# Editing a minibinder against a cyanobacterial M42 peptidase

The target was peptidase M42 from Cyanophyceae.

Target sequence: MVDIIGDKGTRSGILSFGSRHISHQSPQKVQQENTPVTWESAWIETKLTPEELDACGVRVGSRVVVGKHRKQPLRLRDYIASYTLDNKASVAILLALAARVINPAVDIYLVASAKEEVGALGALFFTANNRLDALIALEICPLAPEYPIKDGSNPVLLSQDGYGIYDEQLNQELRIAAEKAGIPLQLAIISGFGSDASIAMKFGHIAKAACLGFPTQNTHGYEIAHLGAIANCISILEVYCQLI

Starting binder: AAEQLQEGLKKFSKGGNPVVLRITPDGDSYLYLITADNADEMMEEMNAGDPDRKKVAILVTFDEDFDDDFFN

The two are predicted to dock like this:
């Protein structure tokens, strides 16, 4: 996090390098993943318009200083920025669902698990030992030039990732729920990505898996996401739980 | 229900122990804090009942402990 010192005021911004390590666009992907970032590949994301920057006197040559260390999320207009978006924003979605889903059409299991190689119990233990009819993973979805995902409030529904093809029928049910909620979905394939749902499907624990997420800038860094996309994930899943 | 899930997450330990909140069509909710000692009992309890009833899981995996401010 940085502060841009304008002639009329200081504005906060996020020093951004993009979703570098998930990008697969070039023959140098492996080299890119191992290459240190450079100032030439960086920018400061403020979520302000050029007119808003001009109003505070931010211009070419404005000083940029490192902001004070902060553990709490930063609000940038309709966006939230934090080191904890991956994947604690999705835990917030689970908490909101727990408050909103009262009489679902089916048994709903809201599952939160730590990713940990020590300790015997994780998400794959749960999926191996329960007969589930469907599994939906909640994930951040990286914004990168090669992915057809636009930043904003529209959630992402994956058709495929690096571990396999998500279930078409389950995705259709989620698309119907989104249509009923009046929320546009972005359909995407992210081959450099995986979820515990696609891994569980690969190991044969579940036949029907899906991944619903929200667009996220700077994945695995100080991440930025639209609050409306997170809220829209909640609304879609609330409707889904009532339909099916 | 949200309070149950939040309390379960506050008791969450590193080591991949799942916290599970089950919500039924009847409006009942059940919290499961799965450990190595109780895993077989918890799985048996979740799998008990009508085998024709659909079960849908919504899953989140994360890397960090929660602090007290996350829930506020």
């Amino acid at each position: 996090m940085v502060d841009i010192i304008g002639d009329k005021g200081t504005r906060s911004g996020i020093l951004s390098f993009g979703s570098r390590h998930i990008s697969h666009q070039s023959p140098q992907k492996v080299q890119q993943e191992n290459t240190p970032v450079t100032w030439e590949s960086a920018w400061i994301e403020t979520k302000l318009t050029p007119e808003e920057l001009d109003a505070c006197g931010v211009r070419v040559g404005s000083r940029v200083v490192v902001g004070k260390h902060r553990k709490q999320p930063l609000r940038l207009r309709d966006y939230i920025a934090s080191y904890t978006l991956d994947n604690k924003a999705s835990v917030a979605i689970l908490l909101a669902l727990a408050a909103r889903v009262i009489n679902p059409a089916v048994d709903i299991y809201l599952v939160a698990s730590a990713k940990e190689e020590v300790g015997a119990l994780g998400a794959l233990f749960f999926t191996a030992n329960n007969r589930l009819d469907a599994l939906i993973a909640l994930e951040i979805c990286p914004l990168a030039p090669e992915y057809p995902i636009k930043d904003g409030s529209n959630p992402v529904l994956l058709s495929q990732d690096g571990y396999g093809i998500y279930d078409e029928q389950l995705n259709q049910e989620l698309r119907i729920a989104a249509e009923k909620a009046g929320i546009p979905l972005q359909l995407a394939i992210i081959s450099g990505f995986g979820s515990d749902a696609s891994i569980a499907m690969k190991f044969g624990h579940i036949a029907k898996a899906a991944c619903l997420g929200f667009p996220t800038q700077n994945t695995h860094g100080y991440e930025i996401a639209h609050l409306g996309a997170i809220a829209n994930c909640i609304s879609i899943l609330e409707v889904y739980c009532q339909l099916i | 229900a949200a309070e149950q899930l939040q309390e379960g997450l506050k008791k969450f330990s590193k080591g991949g122990n799942p916290v599970v909140l089950r919500i039924t069509p009847d409006g009942d909710s059940y919290l499961y804090l799965i450990t190595a000692d109780n895993a077989d009992e918890m799985m048996e309890e979740m799998n008990a009942g009508d085998p024709d009833r659909k079960k849908v899981a919504i899953l989140v995996t994360f890397d960090e402990d929660f602090d007290d401010d996350f829930f506020n």

All structures and binding effects described here were computed, and none was measured.

## Step 1: F12->Q and A39->V

Binder F12, on the first helix, lay against target S113 and A114, while binder A39, on the second, touched target L121 and F125. The variant was predicted to bind about as well as the starting design, which was kept. Q12 found no steady partner and V39 retained only F125, so the lost contacts probably contributed little.

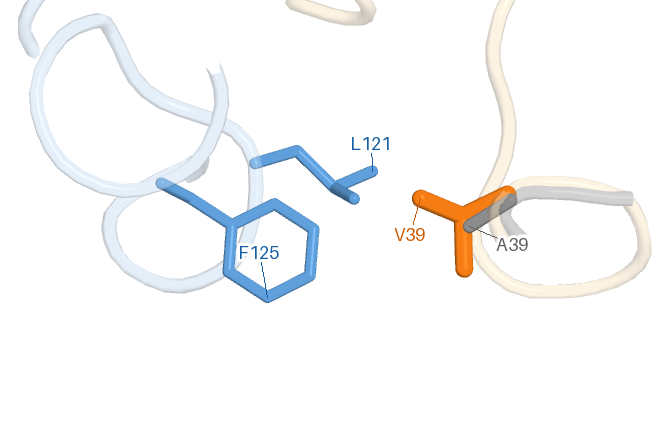
A39->V beside target L121 and F125, with the old side chain gray, the new one orange and target residues blue. Only one of the repeated predictions is pictured each time, with dashes for its possible hydrogen bonds; the text counts only contacts that most of the models share.

## Step 2: Q6->E and R22->Q

Binder Q6 grazed target L95. R22, on the binder's first strand, formed a salt bridge with target D107 and a hydrogen bond with Y109. According to the prediction, the edits made the binder no better or worse at holding the target, and they were dropped. E6 stayed peripheral. Q22 kept the bond to Y109 but lost the salt bridge, which suggested that this charge pair was dispensable.

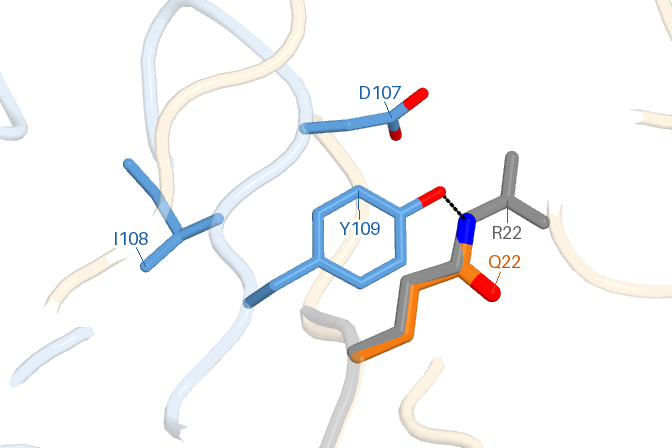
R22->Q with target D107, I108 and Y109.

## Step 3: K54->E and F66->L

Both sat in binder loops: K54 touched target V106 and D133 and bonded through its backbone to D107, while F66 rested on target K88 and V91. The predicted binding outlook was neutral, so the starting design stayed. L66 retained only K88. E54 preserved the lysine's contacts despite the reversed charge, probably because they depended on the backbone and side-chain stem.

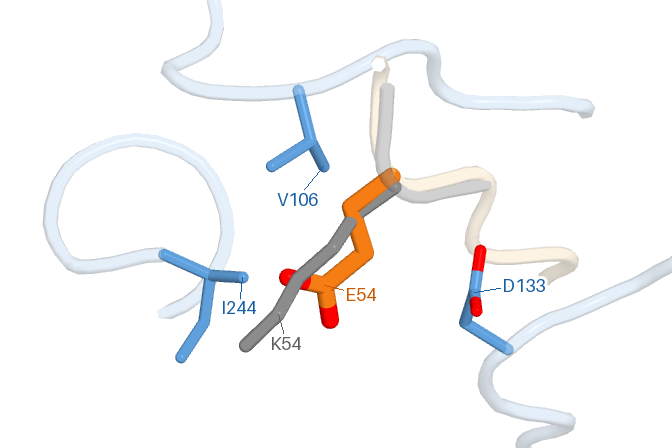
K54->E with target V106, D133 and I244.

## Step 4: L21->M and E64->Y

Binder L21, on the first strand, met target L110 with both backbone and side chain; loop residue E64 only brushed target K88. Computed against the best design so far, binding was flat, and neither edit was kept. M21 held the backbone bond but lost the side-chain contact, while Y64 settled against K88. The gain and loss may have cancelled, or both may have been minor.

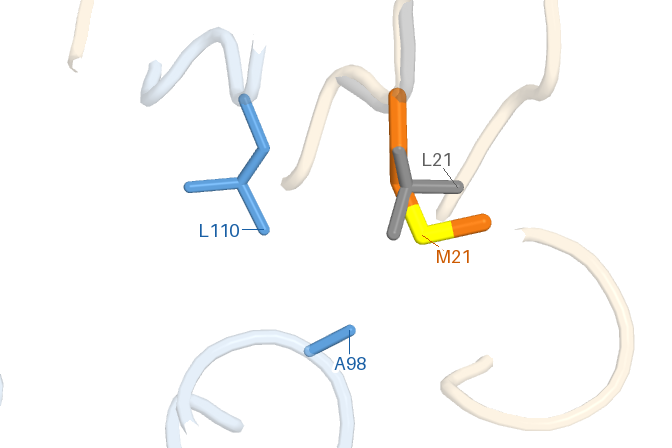
L21->M with target A98 and L110.

## Step 5: L5->F and K54->R

Binder L5, on the first helix, nestled against target L94, L95 and A98; binder K54 lay by target V106, D107 and D133. The variant behaved in the model as an equivalent binder and was set aside. F5 exchanged A98 for L110, and R54 added a salt bridge to target E173. With glutamate also tolerated, charge at position 54 seemed to matter little.

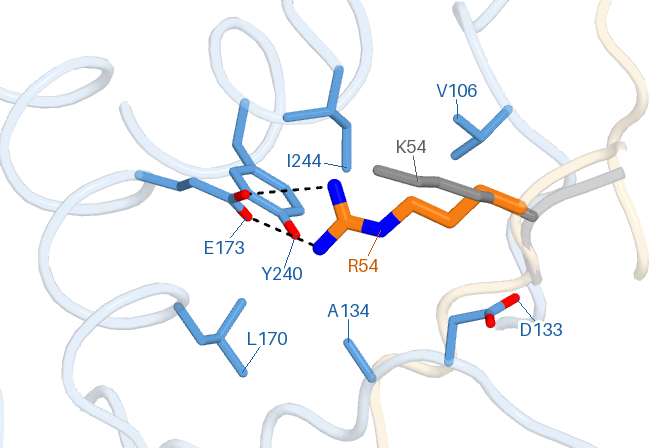
K54->R with nearby target residues, including V106, D133 and E173.

## Step 6: E64->S and F66->L

In the loop after the binder's third strand, E64 skimmed target K88 and F66 touched K88 and V91. The prediction showed no real change in hold on the target, leaving the starting design in place. S64 remained marginal, and L66 again lost V91. As in step 3, the aromatic ring appeared unnecessary.

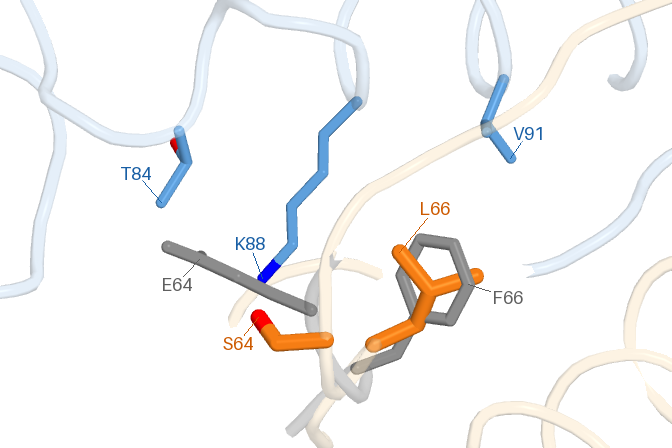
F66->L and E64->S with target T84, K88 and V91.

## Step 7: K55->R and D63->P

K55, on the binder's third strand, lay against target Y109 and L132 and made backbone bonds to D133 and A134. Binder D63, just past that strand, hardly reached target K115. The predicted outlook for binding was positive, and this became the best design so far.

R55 kept the old contacts and added target R131, despite their like charges. P63 came to rest on target N87 and K88. Proline restricts the backbone and may have steadied the strand's exit, though neither edit was tested alone.

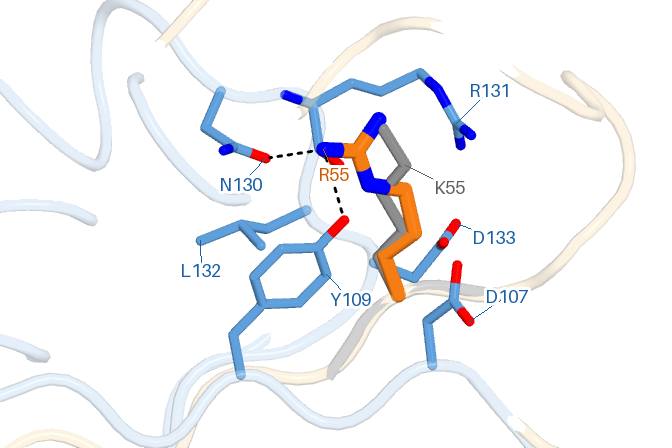
K55->R with nearby target residues, including Y109, R131, L132 and D133.

## Step 8: I58->W, V60->I and F62->H

All three lay along the binder's third strand. I58 sat among target L94, L97, L110, L138 and L237; V60 touched target N87, S90, V91, L94 and L138; and F62 covered target A112 and S113. Computed binding was level with the best design so far, so the edits were dropped.

W58 left L94 and L138 but reached target V101, I108, I136 and C241. I60 traded N87 for A112, and H62 lost side-chain contact with S113. The strand's backbone pairing survived, which may explain the tolerance.

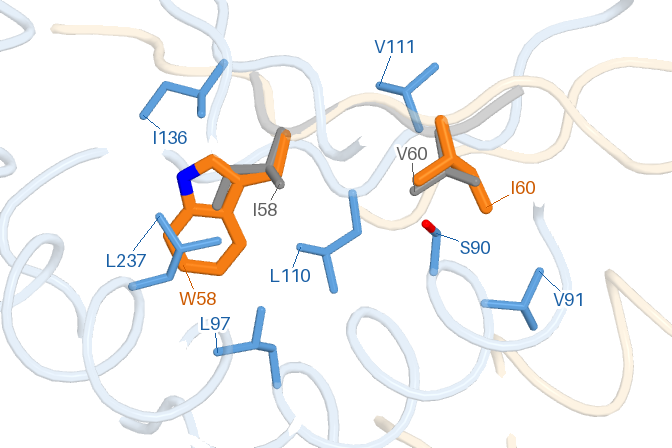
I58->W and V60->I with nearby target residues, including V91, L97, L110, I136 and L237.

## Step 9: V20->W and P63->S

V20, on the binder's first strand, fitted against target Y109, V111 and F126, while binder P63 touched target N87 and K88. This variant was modelled as a weaker binder and discarded. W20 kept the valine's partners and added target N130, but S63 had no lasting contact. Losing the proline's packing and rigidity could explain the decline, as could crowding by tryptophan.

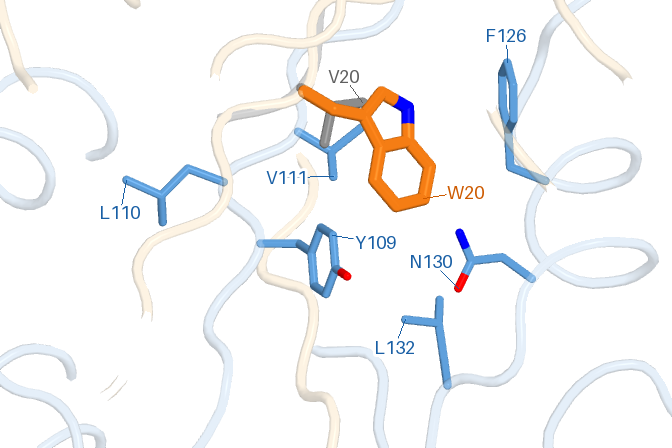
V20->W with nearby target residues, including Y109, V111, F126 and N130.

## Step 10: I23->V and F62->S

I23, on the binder's first strand, touched target V101 and P104; binder F62 lay over target A112 and S113. According to the prediction, the pair made the binder worse at holding the target, and it was not kept. V23 retained its partners. S62 lost side-chain contact with S113, but so had H62 without a net penalty. Both edits removed nonpolar bulk, so looser packing was a plausible cause.

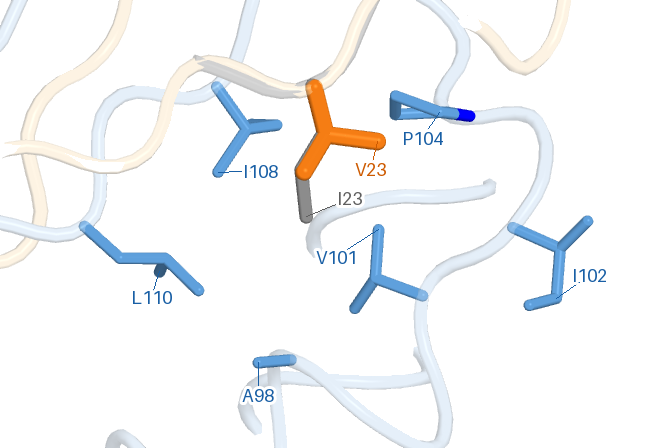
I23->V with nearby target residues, including V101, P104 and I108.

## Step 11: P18->I and F62->L

P18, early in the binder's first strand, touched target S113 and L121, and binder F62 met target A112 and S113. The binding outlook was predicted to be favorable, and both edits joined the best design so far.

I18 lay against target L121 and G122, while L62 kept A112 and the backbone bond to S113. Nearby, binder N17 replaced G16 in bonding to target A114, and binder F12 regained S113 and A114. Isoleucine suits a strand better than proline and may have settled this segment, but its effect could not be separated from the leucine's.

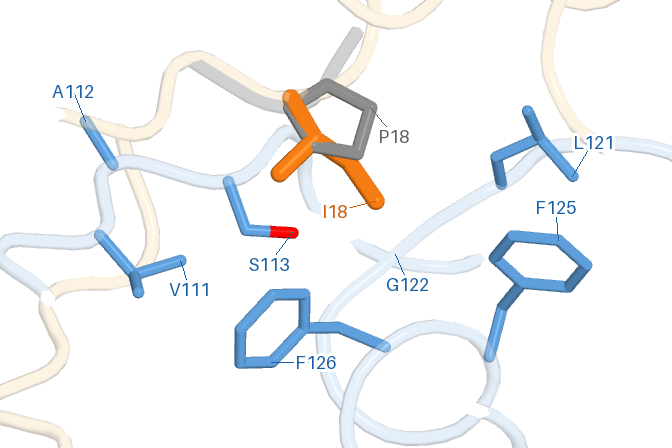
P18->I with nearby target residues, including S113, L121, G122 and F126.

## Step 12: A2->M and I23->L

A2, on the binder's first helix, touched target A98 and A99; binder I23 met target V101 and P104. Against the best design so far, the computed outcome was flat, and the pair was set aside. M2 extended to target L95 and L23 to target L110. Both sites apparently had room for these side chains, but extra contact did not ensure a gain.

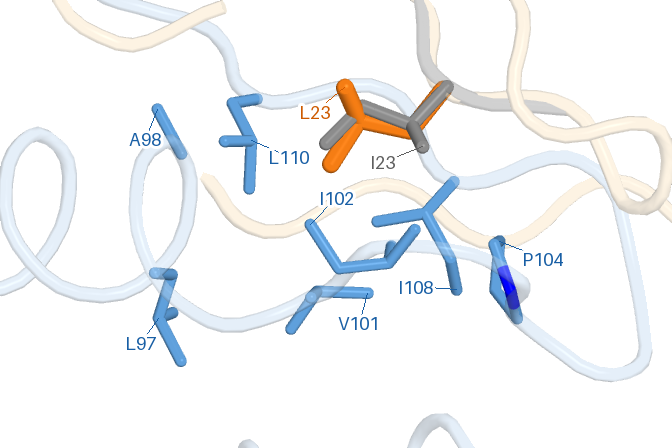
I23->L with nearby target residues, including V101, P104 and L110.

## Step 13: A2->H, I18->R and F70->V

Binder A2 touched target A98 and A99, and binder I18 touched target L121 and G122. F70, in the binder's tail, spread across target K88, V91, A92 and L95. The variant behaved in the model as a severely compromised binder and was rejected.

H2 and R18 hydrogen-bonded to the target backbone at L95 and G122, respectively. However, R18 left L121 for S113 and F126, V70 retained only K88, and binder F12 lost its target contacts. Polar groups on largely nonpolar surfaces and the missing ring could all have contributed.

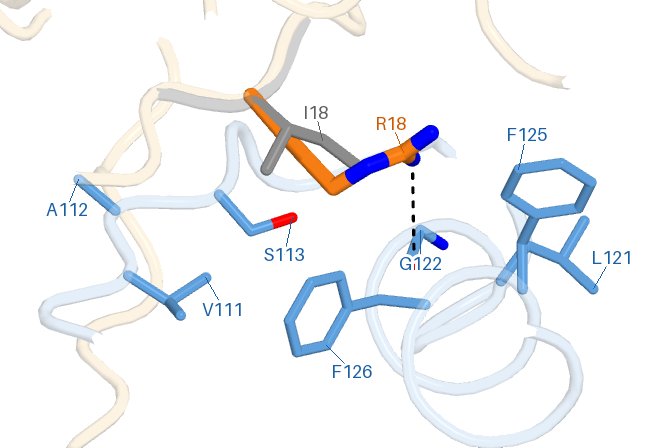
I18->R with nearby target residues, including S113, L121, G122 and F126.

## Step 14: A2->M, G16->V and V60->I

Binder A2 lay by target A98 and A99, loop residue G16 had no consistent partner, and binder V60 touched target N87, S90, L94 and L138. The prediction had this variant holding the target better, making it the best design so far.

M2 added target L95, and I60 left N87 while gaining V91 and A112. Binder L62 gained a backbone bond to target K115. Fuller hydrophobic packing may have helped, but M2 and I60 had each appeared in a neutral variant, and V16 made no steady contact, so the credit remained with the combination.

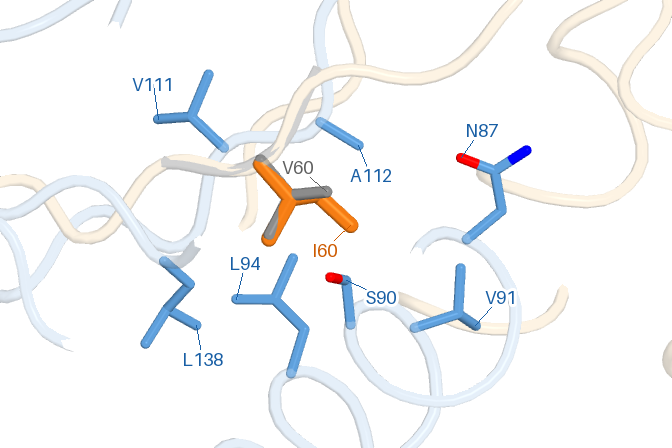
V60->I with nearby target residues, including V91, L94, A112 and L138.

## Step 15: Y32->F, N47->S and F71->L

Y32, on the binder's second strand, had no regular target contact. N47, on its second helix, hydrogen-bonded to the backbone of target N129 and R131, and binder F71 rested on target V91 and L95. The predicted outlook was negative, and the edits were dropped.

F32 stayed clear of the target, S47 lost the hydrogen bonds, and L71 only grazed its former partners. Binder F70 also slipped off V91. Either the lost bonds or the looser tail could have been responsible.

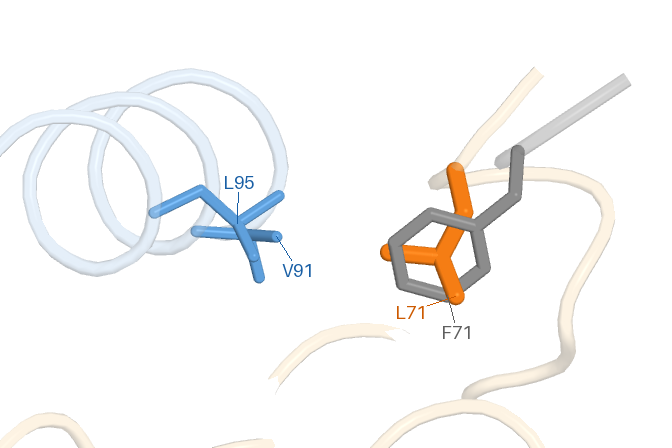
F71->L with target V91 and L95.

## Step 16: A1->S, I23->L and N47->S

Binder A1 brushed target A98, binder I23 touched target V101, P104 and L110, and binder N47 bonded to target N129 and R131. Computed binding was about equal to that of the best design so far, which was retained.

S1 stayed marginal, L23 lost P104, and S47 again gave up the hydrogen bonds. That this was tolerated pointed toward F71->L as the likelier problem in step 15, although Y32->F could not be excluded.

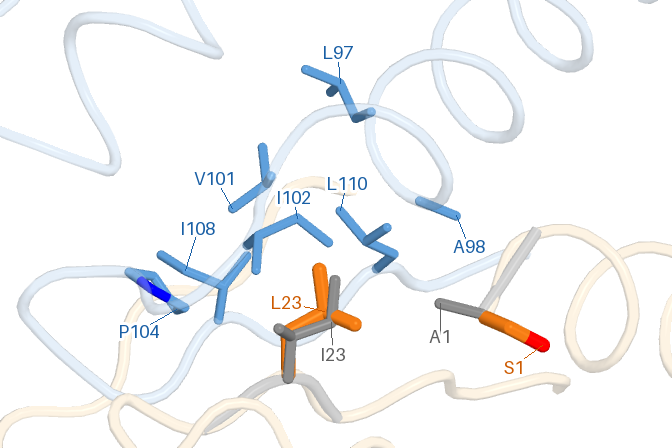
I23->L and A1->S with nearby target residues, including A98, V101, P104 and L110.

## The final design

The best design overall came from step 14 and carried A2->M, G16->V, P18->I, K55->R, V60->I, F62->L and D63->P. It was predicted to bind far better than the starting design, with a confidently modelled interface.

Final binder: AMEQLQEGLKKFSKGVNIVVLRITPDGDSYLYLITADNADEMMEEMNAGDPDRKRVAILITLPEDFDDDFFN

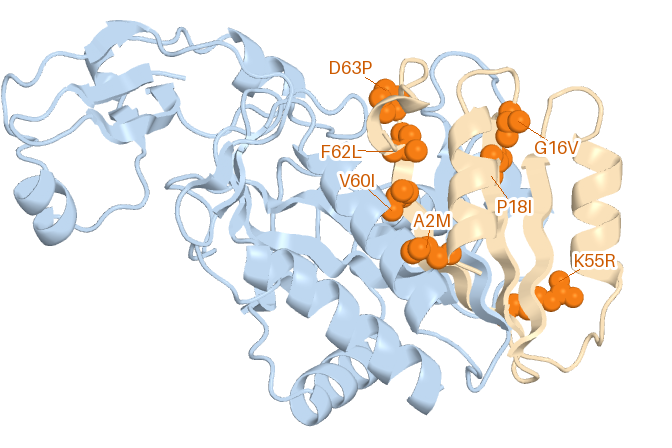
The final complex, with the target pale blue, the binder pale orange and side chains that differ from the start as orange spheres.

## What this target wants from a binder

The predictions favored a binder that completed the target's sheet. Binder residues 17 to 23 paired with target I108 to A114, while residues 54 to 62 ran between target segments D107 to K115 and D133 to L138. Hydrophobic side chains lined these strands, notably binder V20, I23, V56, I58 and L59.

The gains came from combinations: arginine at binder position 55 with proline at 63, isoleucine at 18 with leucine at 62, and methionine at 2 with valine at 16 and isoleucine at 60. The models also favored covering the target helix around V91, L95 and A98 with nonpolar residues, including binder M2, L5, F70 and F71.

Extra salt bridges or hydrogen bonds brought no evident predicted benefit, and binder positions 22, 54 and 64 tolerated changes of charge. The edits to avoid, though each was tested only alongside others, were arginine at 18, histidine at 2, tryptophan at 20, valine at 23, serine at 62 or 63, and smaller side chains at 70 or 71.